A two-helix minibinder on an NlpE-like protein from Tenacibaculum, substitution by substitution

The surface covered here is a mixed one. Strands and loops supply most of it, with a short helical stretch near the target's N-terminus at one edge. Tyrosines and phenylalanines provide greasy, aromatic patches, aspartates and glutamates lie among them, and exposed strand backbone offers hydrogen-bonding groups. The target is an NlpE-like protein from Tenacibaculum, and the binder is a 68-residue minibinder that lays two helices across this site. The structures and binding effects described here all come from computation; none is a laboratory result.

Target sequence: MRKITLVLFLFTTVFSSIAQNREGSLFYSTVEKTDSIYKANVDIYEVGKIEYIQIQLVDENKNELASEMAQLINREGKYFLSFKNTEKPVYPENIELTLKNEYNEINYPQINIKLYDASLRILDYSQTVFY
Starting binder sequence: SLEEDYEIFLENYQSQSRFFRRRLADILRIADGEERDRKMAYLEARYDEFITLSGERFRHLAELMAAQ

Co-folded model of the target and the binder:
């Protein structure tokens, strides 16, 4: 076992003991802020019931300031992402979402990435606060 | 409050860590050595990215908390 793989295993095992009521996240995401633009990269482990992916900007009081919704479309095992009125082929492990901040001077802006089923029930989410 | 922001950071860190643990377990079950090694290298790259970004965000939060 490679050294970094061993570190991963030991580290996650400790946290798994603490959070034993959840098996794991459906996705991994990164969010970067450049000027007024937030860019998210999303790696979905299992598509399953996932139909929509939301990138949402909230303020420190959790008021929604901006939001964009993408639809993940499965056509015979090939995936397409419908986002900002454009549809293109994608791999579920490499989805890109962008959101422009239209507000001035936001204290502790927070980006939420939310996964929804076809009935718009939340399946999973992540939260990133920018300090 | 910064305490609330710390709890959000911790919750997200724990959730993302579970993703890596689950993915690692599945990769270790792959019988084909070449496929397994390729997927492992990808996961390691994502994990390094995750730790780097988490460290940067924690450092920012810690600086703000020290300034209180």
């Amino acid at each position: 076992m490679r050294k970094i793989t061993l570190v991963l295993f030991l580290f996650t095992t400790v946290f798994s003991s603490i959070a034993q009521n959840r098996e794991g996240s459906l996705f991994y995401s990164t969010v970067e802020k450049t000027d007024s633009i937030y860019k998210a990269n999303v790696d979905i482990y299992e598509v399953g019931k996932i139909e929509y992916i939301q990138i949402q900007l909230v303020d420190e009081n959790k008021n929604e300031l901006a939001s964009e919704m993408a639809q993940l479309i499965n056509r015979e095992g090939k995936y397409f992402l419908s986002f900002k009125n454009t549809e293109k082929p994608v791999y579920p492990e490499n989805i890109e979402l962008t959101l422009k901040n239209e507000y001035n001077e936001i204290n502790y802006p927070q980006i939420n990435i939310k996964l929804y089923d076809a009935s718009l029930r939340i399946l999973d989410y992540s939260q990133t606060v920018f300090y | 409050s910064l305490e609330e922001d710390y709890e959000i950071f911790l919750e997200n860190y724990q959730s993302q860590s579970r993703f890596f643990r689950r993915r690692l377990a599945d990769i270790l079950r792959i019988a084909d050595g070449e496929e397994r090694d390729r997927k492992m290298a990808y996961l390691e790259a994502r994990y390094d990215e995750f730790i780097t970004l988490s460290g940067e965000r924690f450092r920012h939060l810690a600086e703000l908390m020290a300034a209180q």

In the starting model, helix 1 of the binder ran past the target's Tyr108, Gln127, Val129 and Tyr131 at its beginning, then past Tyr28 and Tyr45 further along. Helix 2 covered Tyr28 and Thr30 near its middle and Tyr131 near its end. Each trial below was compared with the incumbent, meaning the best design up to that point.

Trial 1. The substitution was tyrosine 47 to glutamine, in helix 2 of the binder, where Tyr47 had no lasting contact with the target. It was predicted to impair binding, so the incumbent stayed. Gln47 only grazed the target's Phe9, while packing on the target's Tyr108 passed from the binder's Leu2 to its Leu64. A likely reason is that a polar amide suits the neighborhood of a phenylalanine less well than an aromatic ring does.

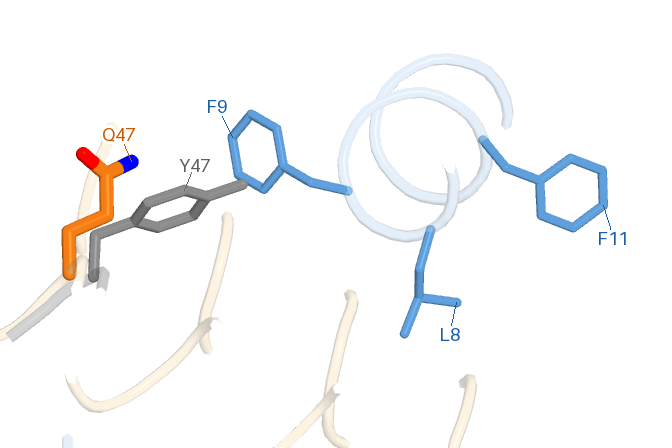
Close-up of tyrosine 47 to glutamine, with the old side chain in gray, the new one in orange and the target's Leu8, Phe9 and Phe11 in blue. These views use one predicted model apiece and draw its polar contacts as dashes; a bond that most other predictions lack is treated as absent in the text.

Trial 2. Two substitutions were made together: aspartate 26 to glutamate in helix 1 and glutamate 49 to lysine in helix 2. Asp26 had hydrogen-bonded to and packed against the target's Tyr45; Glu49 had hydrogen-bonded to Tyr28 and packed on Thr30. The calculation strongly disfavored the pair, and the incumbent was kept. The model gave no reliable placement for the new design, so its contacts cannot explain the result or divide the blame.

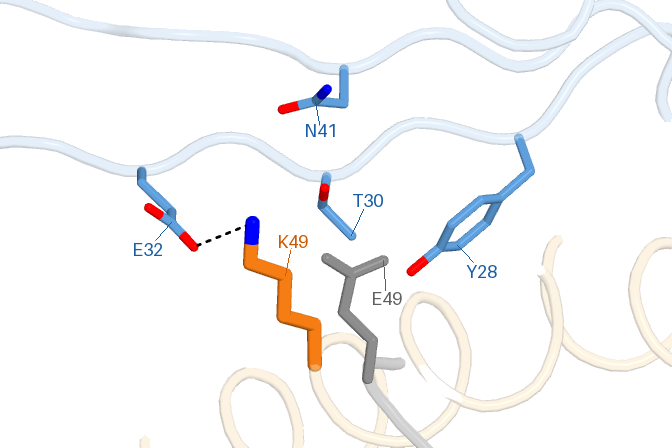
Close-up of glutamate 49 to lysine, with the target's Tyr28, Thr30, Glu32 and Asn41.

Trial 3. Serine 17 to leucine, in helix 1, was combined with glutamate 49 to methionine, in helix 2. Ser17 had no steady partner on the target, whereas Glu49 had its hydrogen bond to Tyr28 and its packing on Thr30. Together they were predicted to be highly deleterious, leaving the incumbent in place. Again the modelled complex was too uncertain to read new contacts from, and the cause remains open.

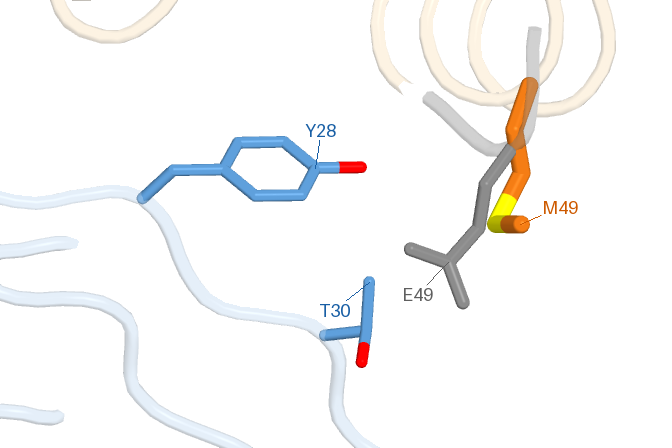
Close-up of glutamate 49 to methionine, with the target's Tyr28 and Thr30.

Trial 4. The substitution was aspartate 5 to alanine, early in helix 1. Asp5 had packed on the target's Tyr131 and made a hydrogen bond to it through its own backbone. This change was predicted to be beneficial and became the new incumbent. Ala5 packed on both Val129 and Tyr131; elsewhere, the binder's Arg46 gained a hydrogen bond to the backbone of Glu93, and the backbone of Arg57 gained one to Tyr131. Probably a small apolar side chain fits beside valine and tyrosine better than a charged one.

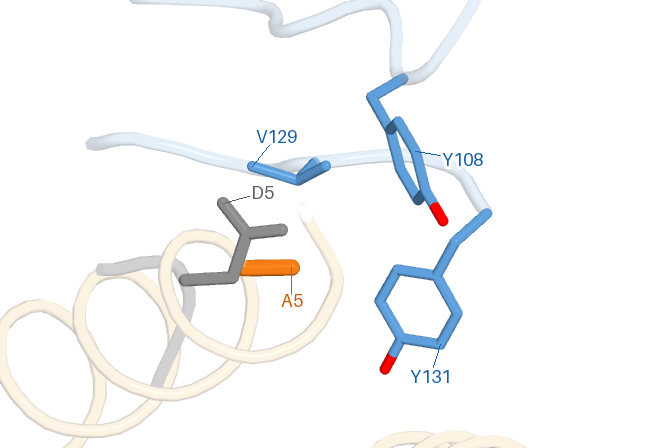
Close-up of aspartate 5 to alanine, with the target's Tyr108, Val129 and Tyr131.

Trial 5. Phenylalanine 19 to lysine, in helix 1, was paired with tyrosine 42 to arginine, in helix 2. Phe19 had packed across the target's Ser25, Leu26, Phe27, Tyr28 and Tyr45, and Tyr42 had hydrogen-bonded to Asp43. The pair was favored by the calculation, and both changes were carried forward. Lys19 formed a salt bridge with Asp124, hydrogen-bonded to the backbone of Tyr125 and packed along Glu23, Gly24 and Ser25. Arg42 formed a salt bridge with Asp43, hydrogen-bonded to the backbone of Ile44 and packed on Tyr45. Positive charge facing the target's aspartates is the likely benefit, though the two shares cannot be separated.

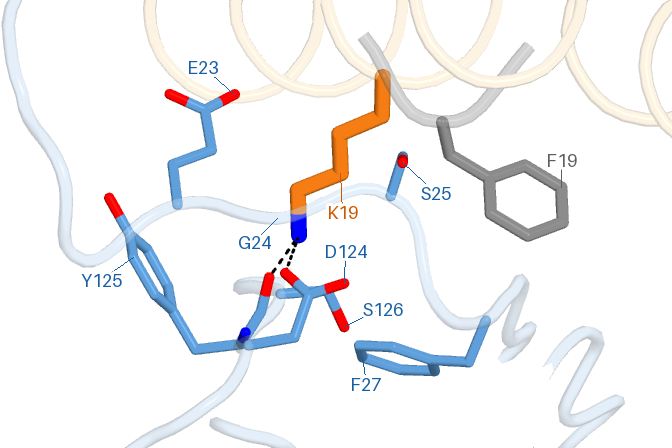
Close-up of phenylalanine 19 to lysine, with the target's Glu23, Gly24, Ser25, Phe27, Asp124, Tyr125 and Ser126.

Trial 6. Serine 17 to threonine was tried alone in helix 1, at a position with no steady target contact. It was predicted to be neutral, and the incumbent was retained. Thr17 made no steady contact either, which fits a swap between two small hydroxyl-bearing side chains away from the main interactions.

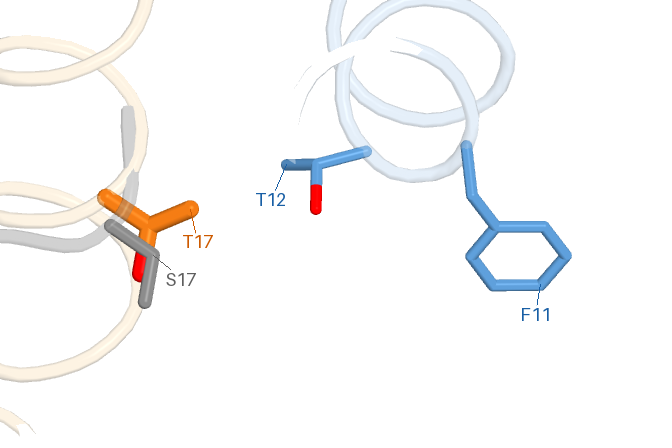
Close-up of serine 17 to threonine, with the target's Phe11 and Thr12.

Trial 7. Phenylalanine 20 to leucine, in helix 1, came with arginine 46 to alanine, in helix 2. Phe20 had packed on the target's Tyr28; Arg46 had packed on Tyr28 and Asp43 and held a salt bridge with Asp43. Binding was predicted to be greatly impaired, so neither change was kept. Leu20 touched Phe9 as well as Tyr28, and Ala46 still packed on Tyr28, but the salt bridge was gone. Losing the positive charge opposite Asp43 may have contributed, although the pair does not isolate it.

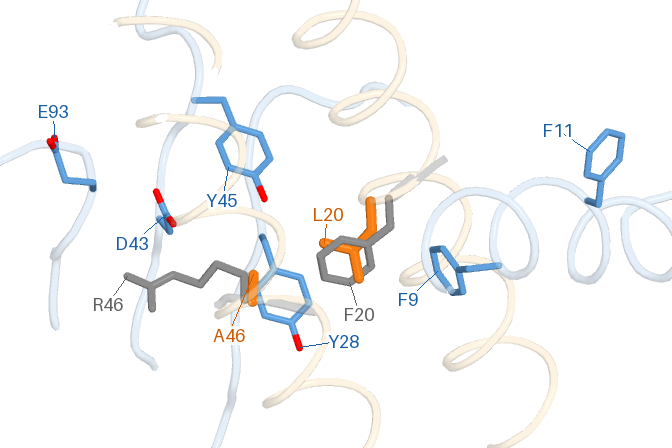
Close-up of arginine 46 to alanine and phenylalanine 20 to leucine, with the target's Phe9, Phe11, Tyr28, Asp43, Tyr45 and Glu93.

Trial 8. Glutamate 49 to tyrosine was tested by itself in the middle of helix 2. In the incumbent, Glu49 packed on the target's Tyr28. The calculation disfavored the change, and it was dropped. Tyr49 packed on Thr30 and hydrogen-bonded to Glu32, yet the binder's Arg46 lost its packing on Asp43 and Arg57 lost a hydrogen bond to the backbone of Val129. Perhaps the larger side chain gained its contacts at the expense of these others, but the contacts do not settle it.

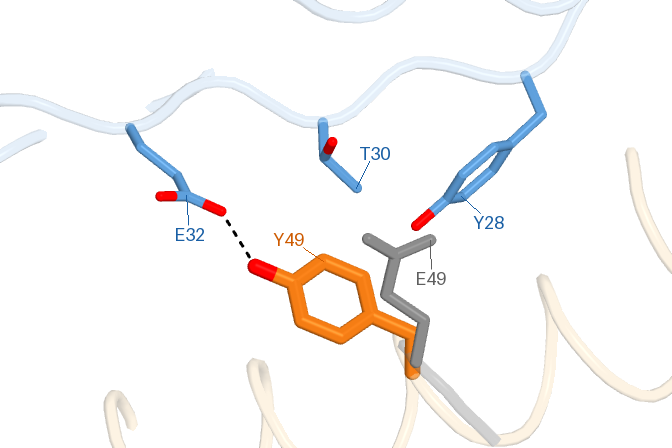
Close-up of glutamate 49 to tyrosine, with the target's Tyr28, Thr30 and Glu32.

Trial 9. Arginine 29 to alanine, near the end of helix 1, was combined with glycine 55 to alanine, in helix 2. Neither original residue had a steady contact with the target. The pair was predicted to improve binding, and both alanines entered the incumbent. Neither touched the target, so the contacts do not explain the gain. Alanine generally favors helix more than glycine does, so a steadier helix 2 is one possible reason.

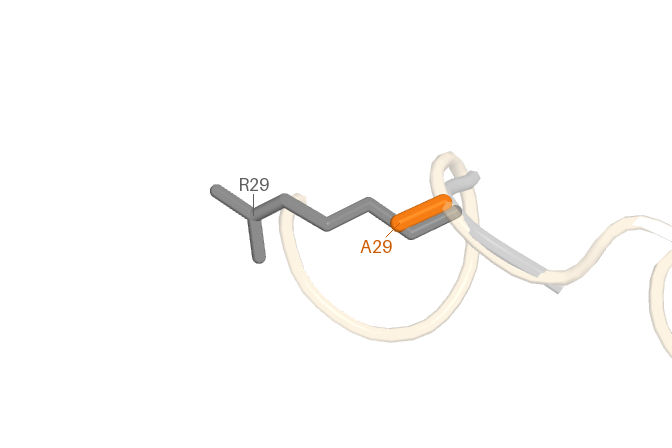
Close-up of arginine 29 to alanine, with no target residue close enough to be drawn.

Trial 10. Phenylalanine 20 to leucine returned, this time with leucine 64 to isoleucine near the end of helix 2. Phe20 packed on the target's Tyr28 and Leu64 on its Tyr131. The combination was predicted to be strongly deleterious, and the incumbent held. Both replacements kept those same packing partners, while the backbone hydrogen bond from the binder's Leu2 to Tyr108 disappeared. Losing an aromatic ring against Tyr28 may matter, but the contacts give only a partial account.

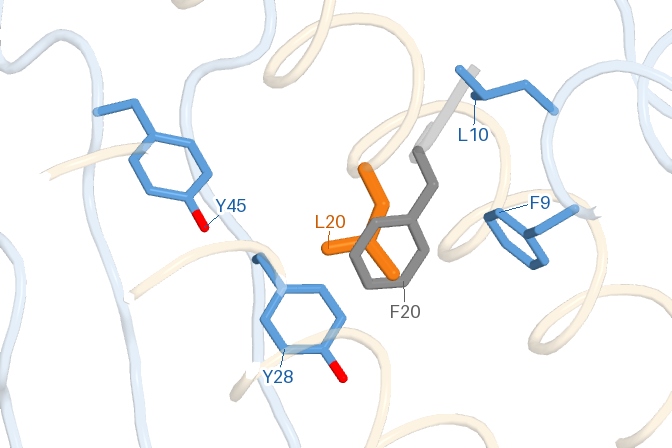
Close-up of phenylalanine 20 to leucine, with the target's Phe9, Leu10, Tyr28 and Tyr45.

Trial 11. Leucine 2 to isoleucine, at the start of helix 1, was joined by glutamate 44 to arginine, in helix 2. Leu2 packed on the target's Tyr108 and hydrogen-bonded to it through its backbone; Glu44 packed on Lys3. Heavily disfavored by the calculation, the pair was discarded. Ile2 kept the packing without the backbone hydrogen bond, and Arg44 found no steady partner. Placing positive charge near the target's Lys3 was probably unhelpful, though the share of each substitution is unknown.

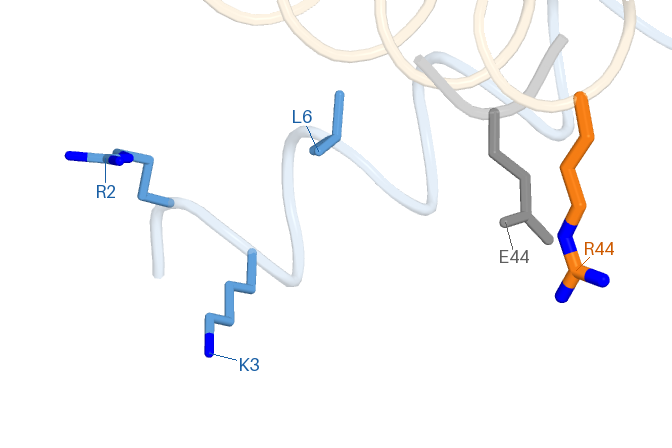
Close-up of glutamate 44 to arginine, with the target's Arg2, Lys3 and Leu6.

Trial 12. Leucine 2 to arginine was made alone. The residue being replaced packed on the target's Tyr108 and gave it a backbone hydrogen bond. Binding was predicted to be impaired, and Leu2 remained. Arg2 of the binder had no steady target contact, and the binder's Asn12 also lost its hydrogen bond to the backbone of Gln127. The likely cost is the loss of apolar packing on Tyr108, which a charged side chain did not replace.

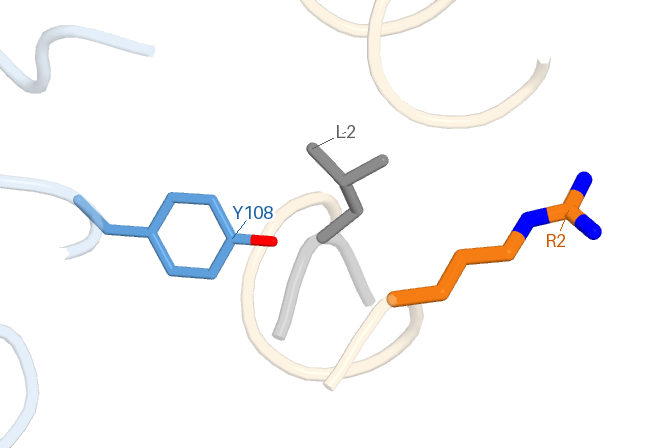
Close-up of leucine 2 to arginine, with the target's Tyr108.

Trial 13. Arginine 57 to phenylalanine was a single substitution in the second half of helix 2. Arg57 had used its side chain to hydrogen-bond to the backbone of the target's Val31, and its own backbone to hydrogen-bond to Tyr131. The change was predicted to be severely deleterious, and the incumbent was unchanged. Phe57 packed on Val129 and Tyr131, but both hydrogen bonds were lost. A phenylalanine side chain cannot hydrogen-bond as arginine's does, and the added packing apparently did not compensate.

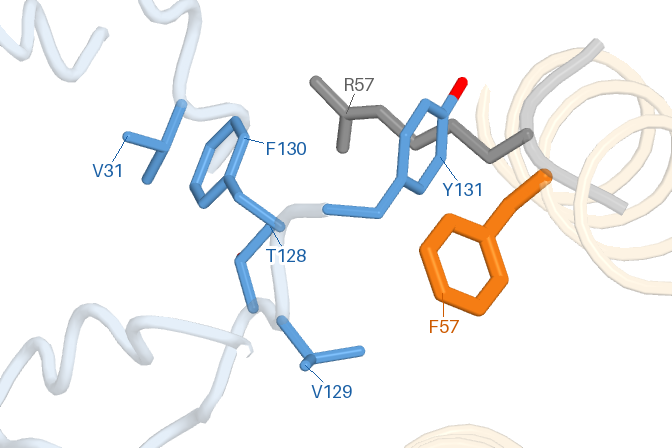
Close-up of arginine 57 to phenylalanine, with the target's Val31, Thr128, Val129, Phe130 and Tyr131.

Trial 14. Arginine 42 to methionine and glutamate 49 to valine were made together in helix 2. Arg42 held its salt bridge with the target's Asp43 and its hydrogen bond to the backbone of Ile44, while Glu49 packed on Tyr28. The calculation disfavored this pair by a wide margin, so both original residues stayed. Met42 packed on Glu93, Val49 made only slight contact with Thr30, and the whole binder shifted on the target. Methionine cannot pair with Asp43, a plausible part of the loss.

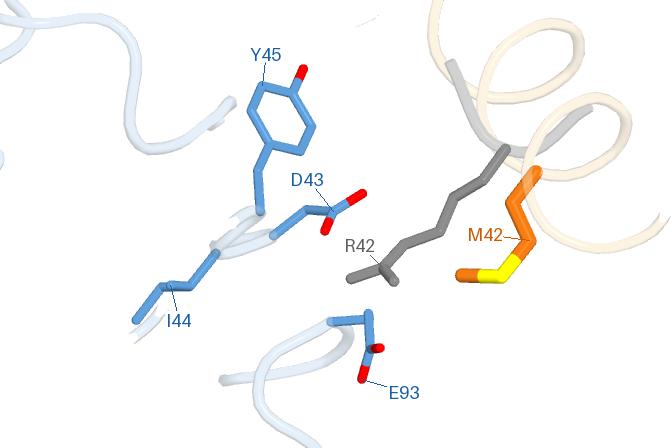
Close-up of arginine 42 to methionine, with the target's Asp43, Ile44, Tyr45 and Glu93.

Trial 15. Arginine 46 to methionine tested this helix 2 position alone. Arg46 packed on the target's Tyr28, Asp43 and Tyr45 and held a salt bridge with Asp43. It was predicted to be deleterious, and the arginine was retained. Met46 packed on Tyr28 and Asn41, the binder shifted, and its Arg18 and Ser15 lost their polar contacts with Glu23. An uncharged side chain cannot replace the salt bridge, which probably accounts for some of the penalty.

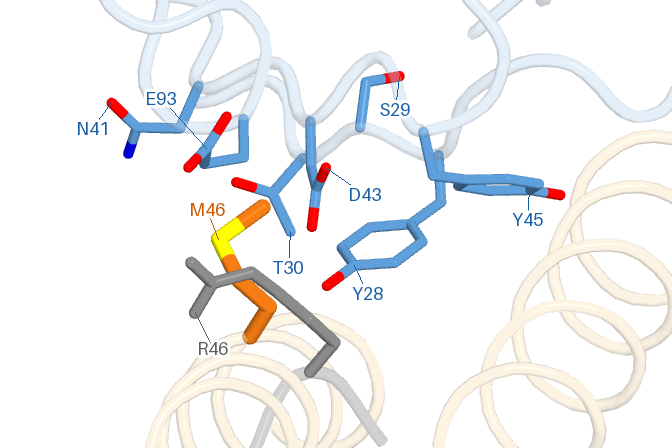
Close-up of arginine 46 to methionine, with the target's Tyr28, Ser29, Thr30, Asn41, Asp43, Tyr45 and Glu93.

Trial 16. Lysine 39 to arginine, early in helix 2, was paired with arginine 57 to leucine further along. Lys39 formed a salt bridge with the target's Glu46; Arg57 had its side-chain hydrogen bond to the backbone of Val31 and its backbone hydrogen bond to Tyr131. A large loss of binding was predicted, and the incumbent stood. Arg39 merely brushed Tyr45 and Glu46, and Leu57 packed on Tyr131. Leucine's inability to hydrogen-bond through its side chain may be one cause, but the pair leaves this unproven.

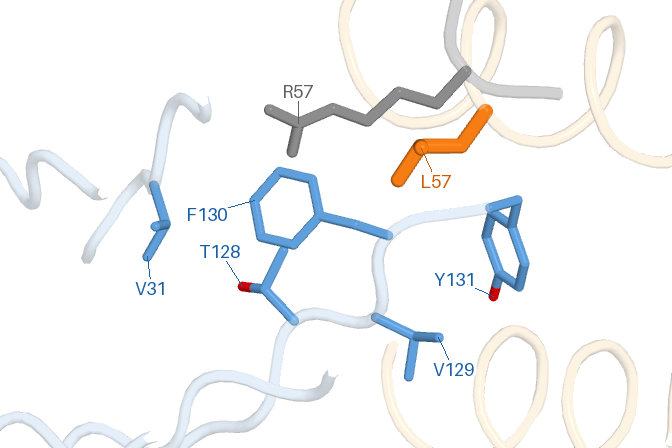
Close-up of arginine 57 to leucine, with the target's Val31, Thr128, Val129, Phe130 and Tyr131.

Trial 17. Arginine 46 to phenylalanine was another single change at this position, replacing the same packing on the target's Tyr28, Asp43 and Tyr45 and the same salt bridge with Asp43. It was predicted to be highly deleterious and was not adopted. Phe46 packed broadly, on Tyr28, Ser29, Thr30, Asn41 and Asp43, while the binder's Arg23 lost its salt bridge with Glu46. The extra packing apparently did not repay the loss of charge pairing.

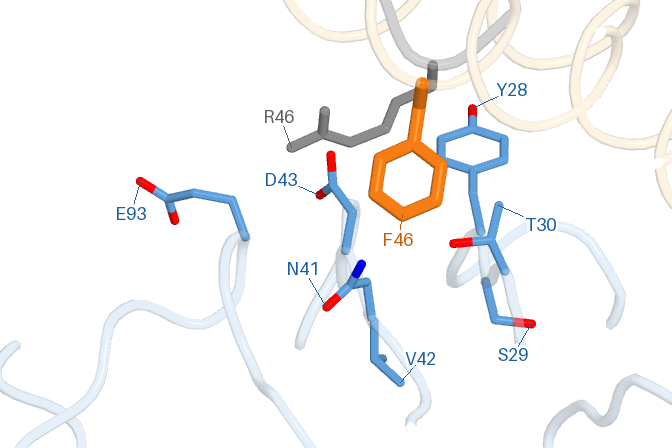
Close-up of arginine 46 to phenylalanine, with the target's Tyr28, Ser29, Thr30, Asn41, Val42, Asp43 and Glu93.

Trial 18. Leucine 2 to tyrosine and phenylalanine 9 to arginine were combined in helix 1. Leu2 had its packing and backbone hydrogen bond at the target's Tyr108, and the binder's Phe9 lightly touched Val129 and Tyr131. The pair was strongly disfavored by the calculation, leaving the incumbent as it was. Tyr2 had no steady target contact, and Arg9 only skimmed Tyr131. Lost apolar packing on Tyr108 is a likely contributor, though Arg9 may also have cost something.

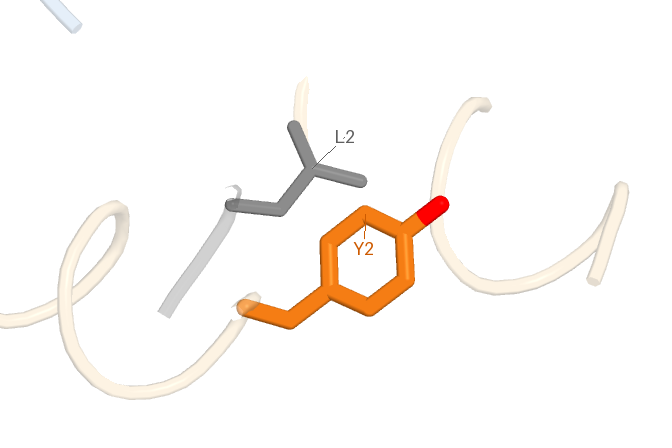
Close-up of leucine 2 to tyrosine, with the old binder laid onto the new pose and no target residue close enough to be drawn.

Trial 19. Lysine 19 to methionine, in helix 1, came with leucine 53 to glutamate, in helix 2. Lys19 held the salt bridge with the target's Asp124, the hydrogen bond to the backbone of Tyr125 and packing on Glu23, Gly24 and Ser25; Leu53 packed on Thr30. Together they were predicted to be very deleterious, and neither was accepted. Met19 packed on Ser25 and Tyr28, and Glu53 made only passing contact with Tyr28, Thr30 and Val31. Methionine cannot pair with Asp124, which may explain part of the result.

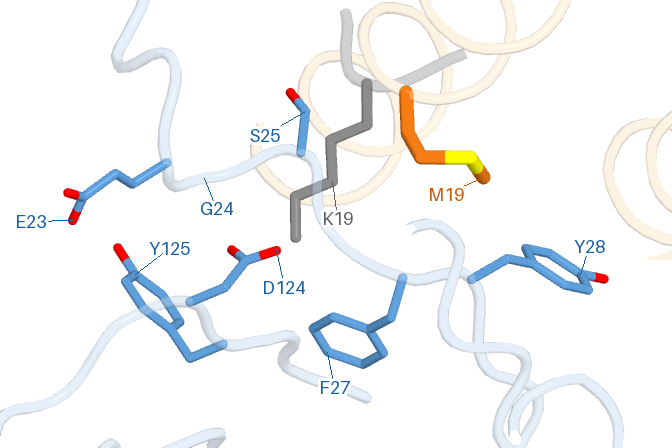
Close-up of lysine 19 to methionine, with the target's Glu23, Gly24, Ser25, Phe27, Tyr28, Asp124 and Tyr125.

The overall best was therefore the incumbent set in trial 9, predicted to bind far better than the starting design. It carries five changes: aspartate 5 to alanine, phenylalanine 19 to lysine, arginine 29 to alanine, tyrosine 42 to arginine and glycine 55 to alanine.

Final binder sequence: SLEEAYEIFLENYQSQSRKFRRRLADILAIADGEERDRKMARLEARYDEFITLSAERFRHLAELMAAQ

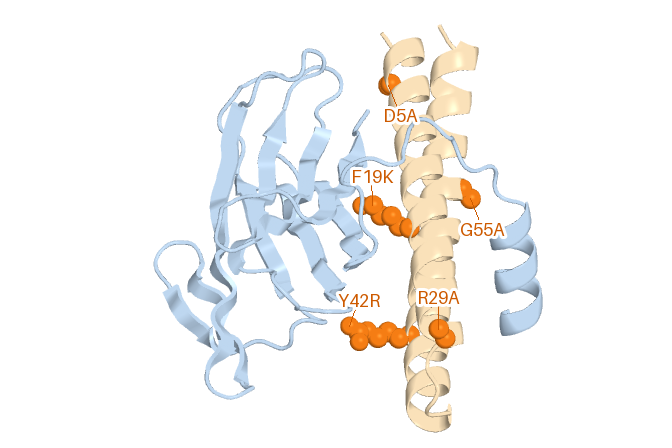
The whole final complex, with the target in pale blue, the binder in pale orange and the side chains that differ from the start as orange spheres.

What this target wants, as far as the predictions go, is a binder that matches its charges while keeping its aromatic patches covered. The clearest case for positive charge is position 46, where arginine meets Asp43: methionine and phenylalanine each lost when tested alone. Lysine 19, facing Asp124, and arginine 42, facing Asp43, are favored too, but they arrived together, and their later replacements were also paired with other changes. Arginine 57 seems to be valued for hydrogen bonding to the strand backbone; phenylalanine failed there alone, and leucine failed in a pair.

Apolar residues suit other places. Leucine 2 is favored against Tyr108, with arginine the isolated loss. Alanine 5 is favored over aspartate beside the target's tyrosines. Keeping tyrosine 47 near Phe9 is favored over glutamine. Phenylalanine 20, against Tyr28, looks worth keeping, but leucine was only ever tried there in company.

Glutamate 49 deserves caution: tyrosine lost alone, and lysine, methionine and valine all lost in pairs. Away from the contacts, position 17 tolerated threonine, and the alanines at 29 and 55 helped as a pair for reasons the interface does not show. The predictions favor avoiding swaps that trade a salt bridge or backbone hydrogen bond for extra greasy packing.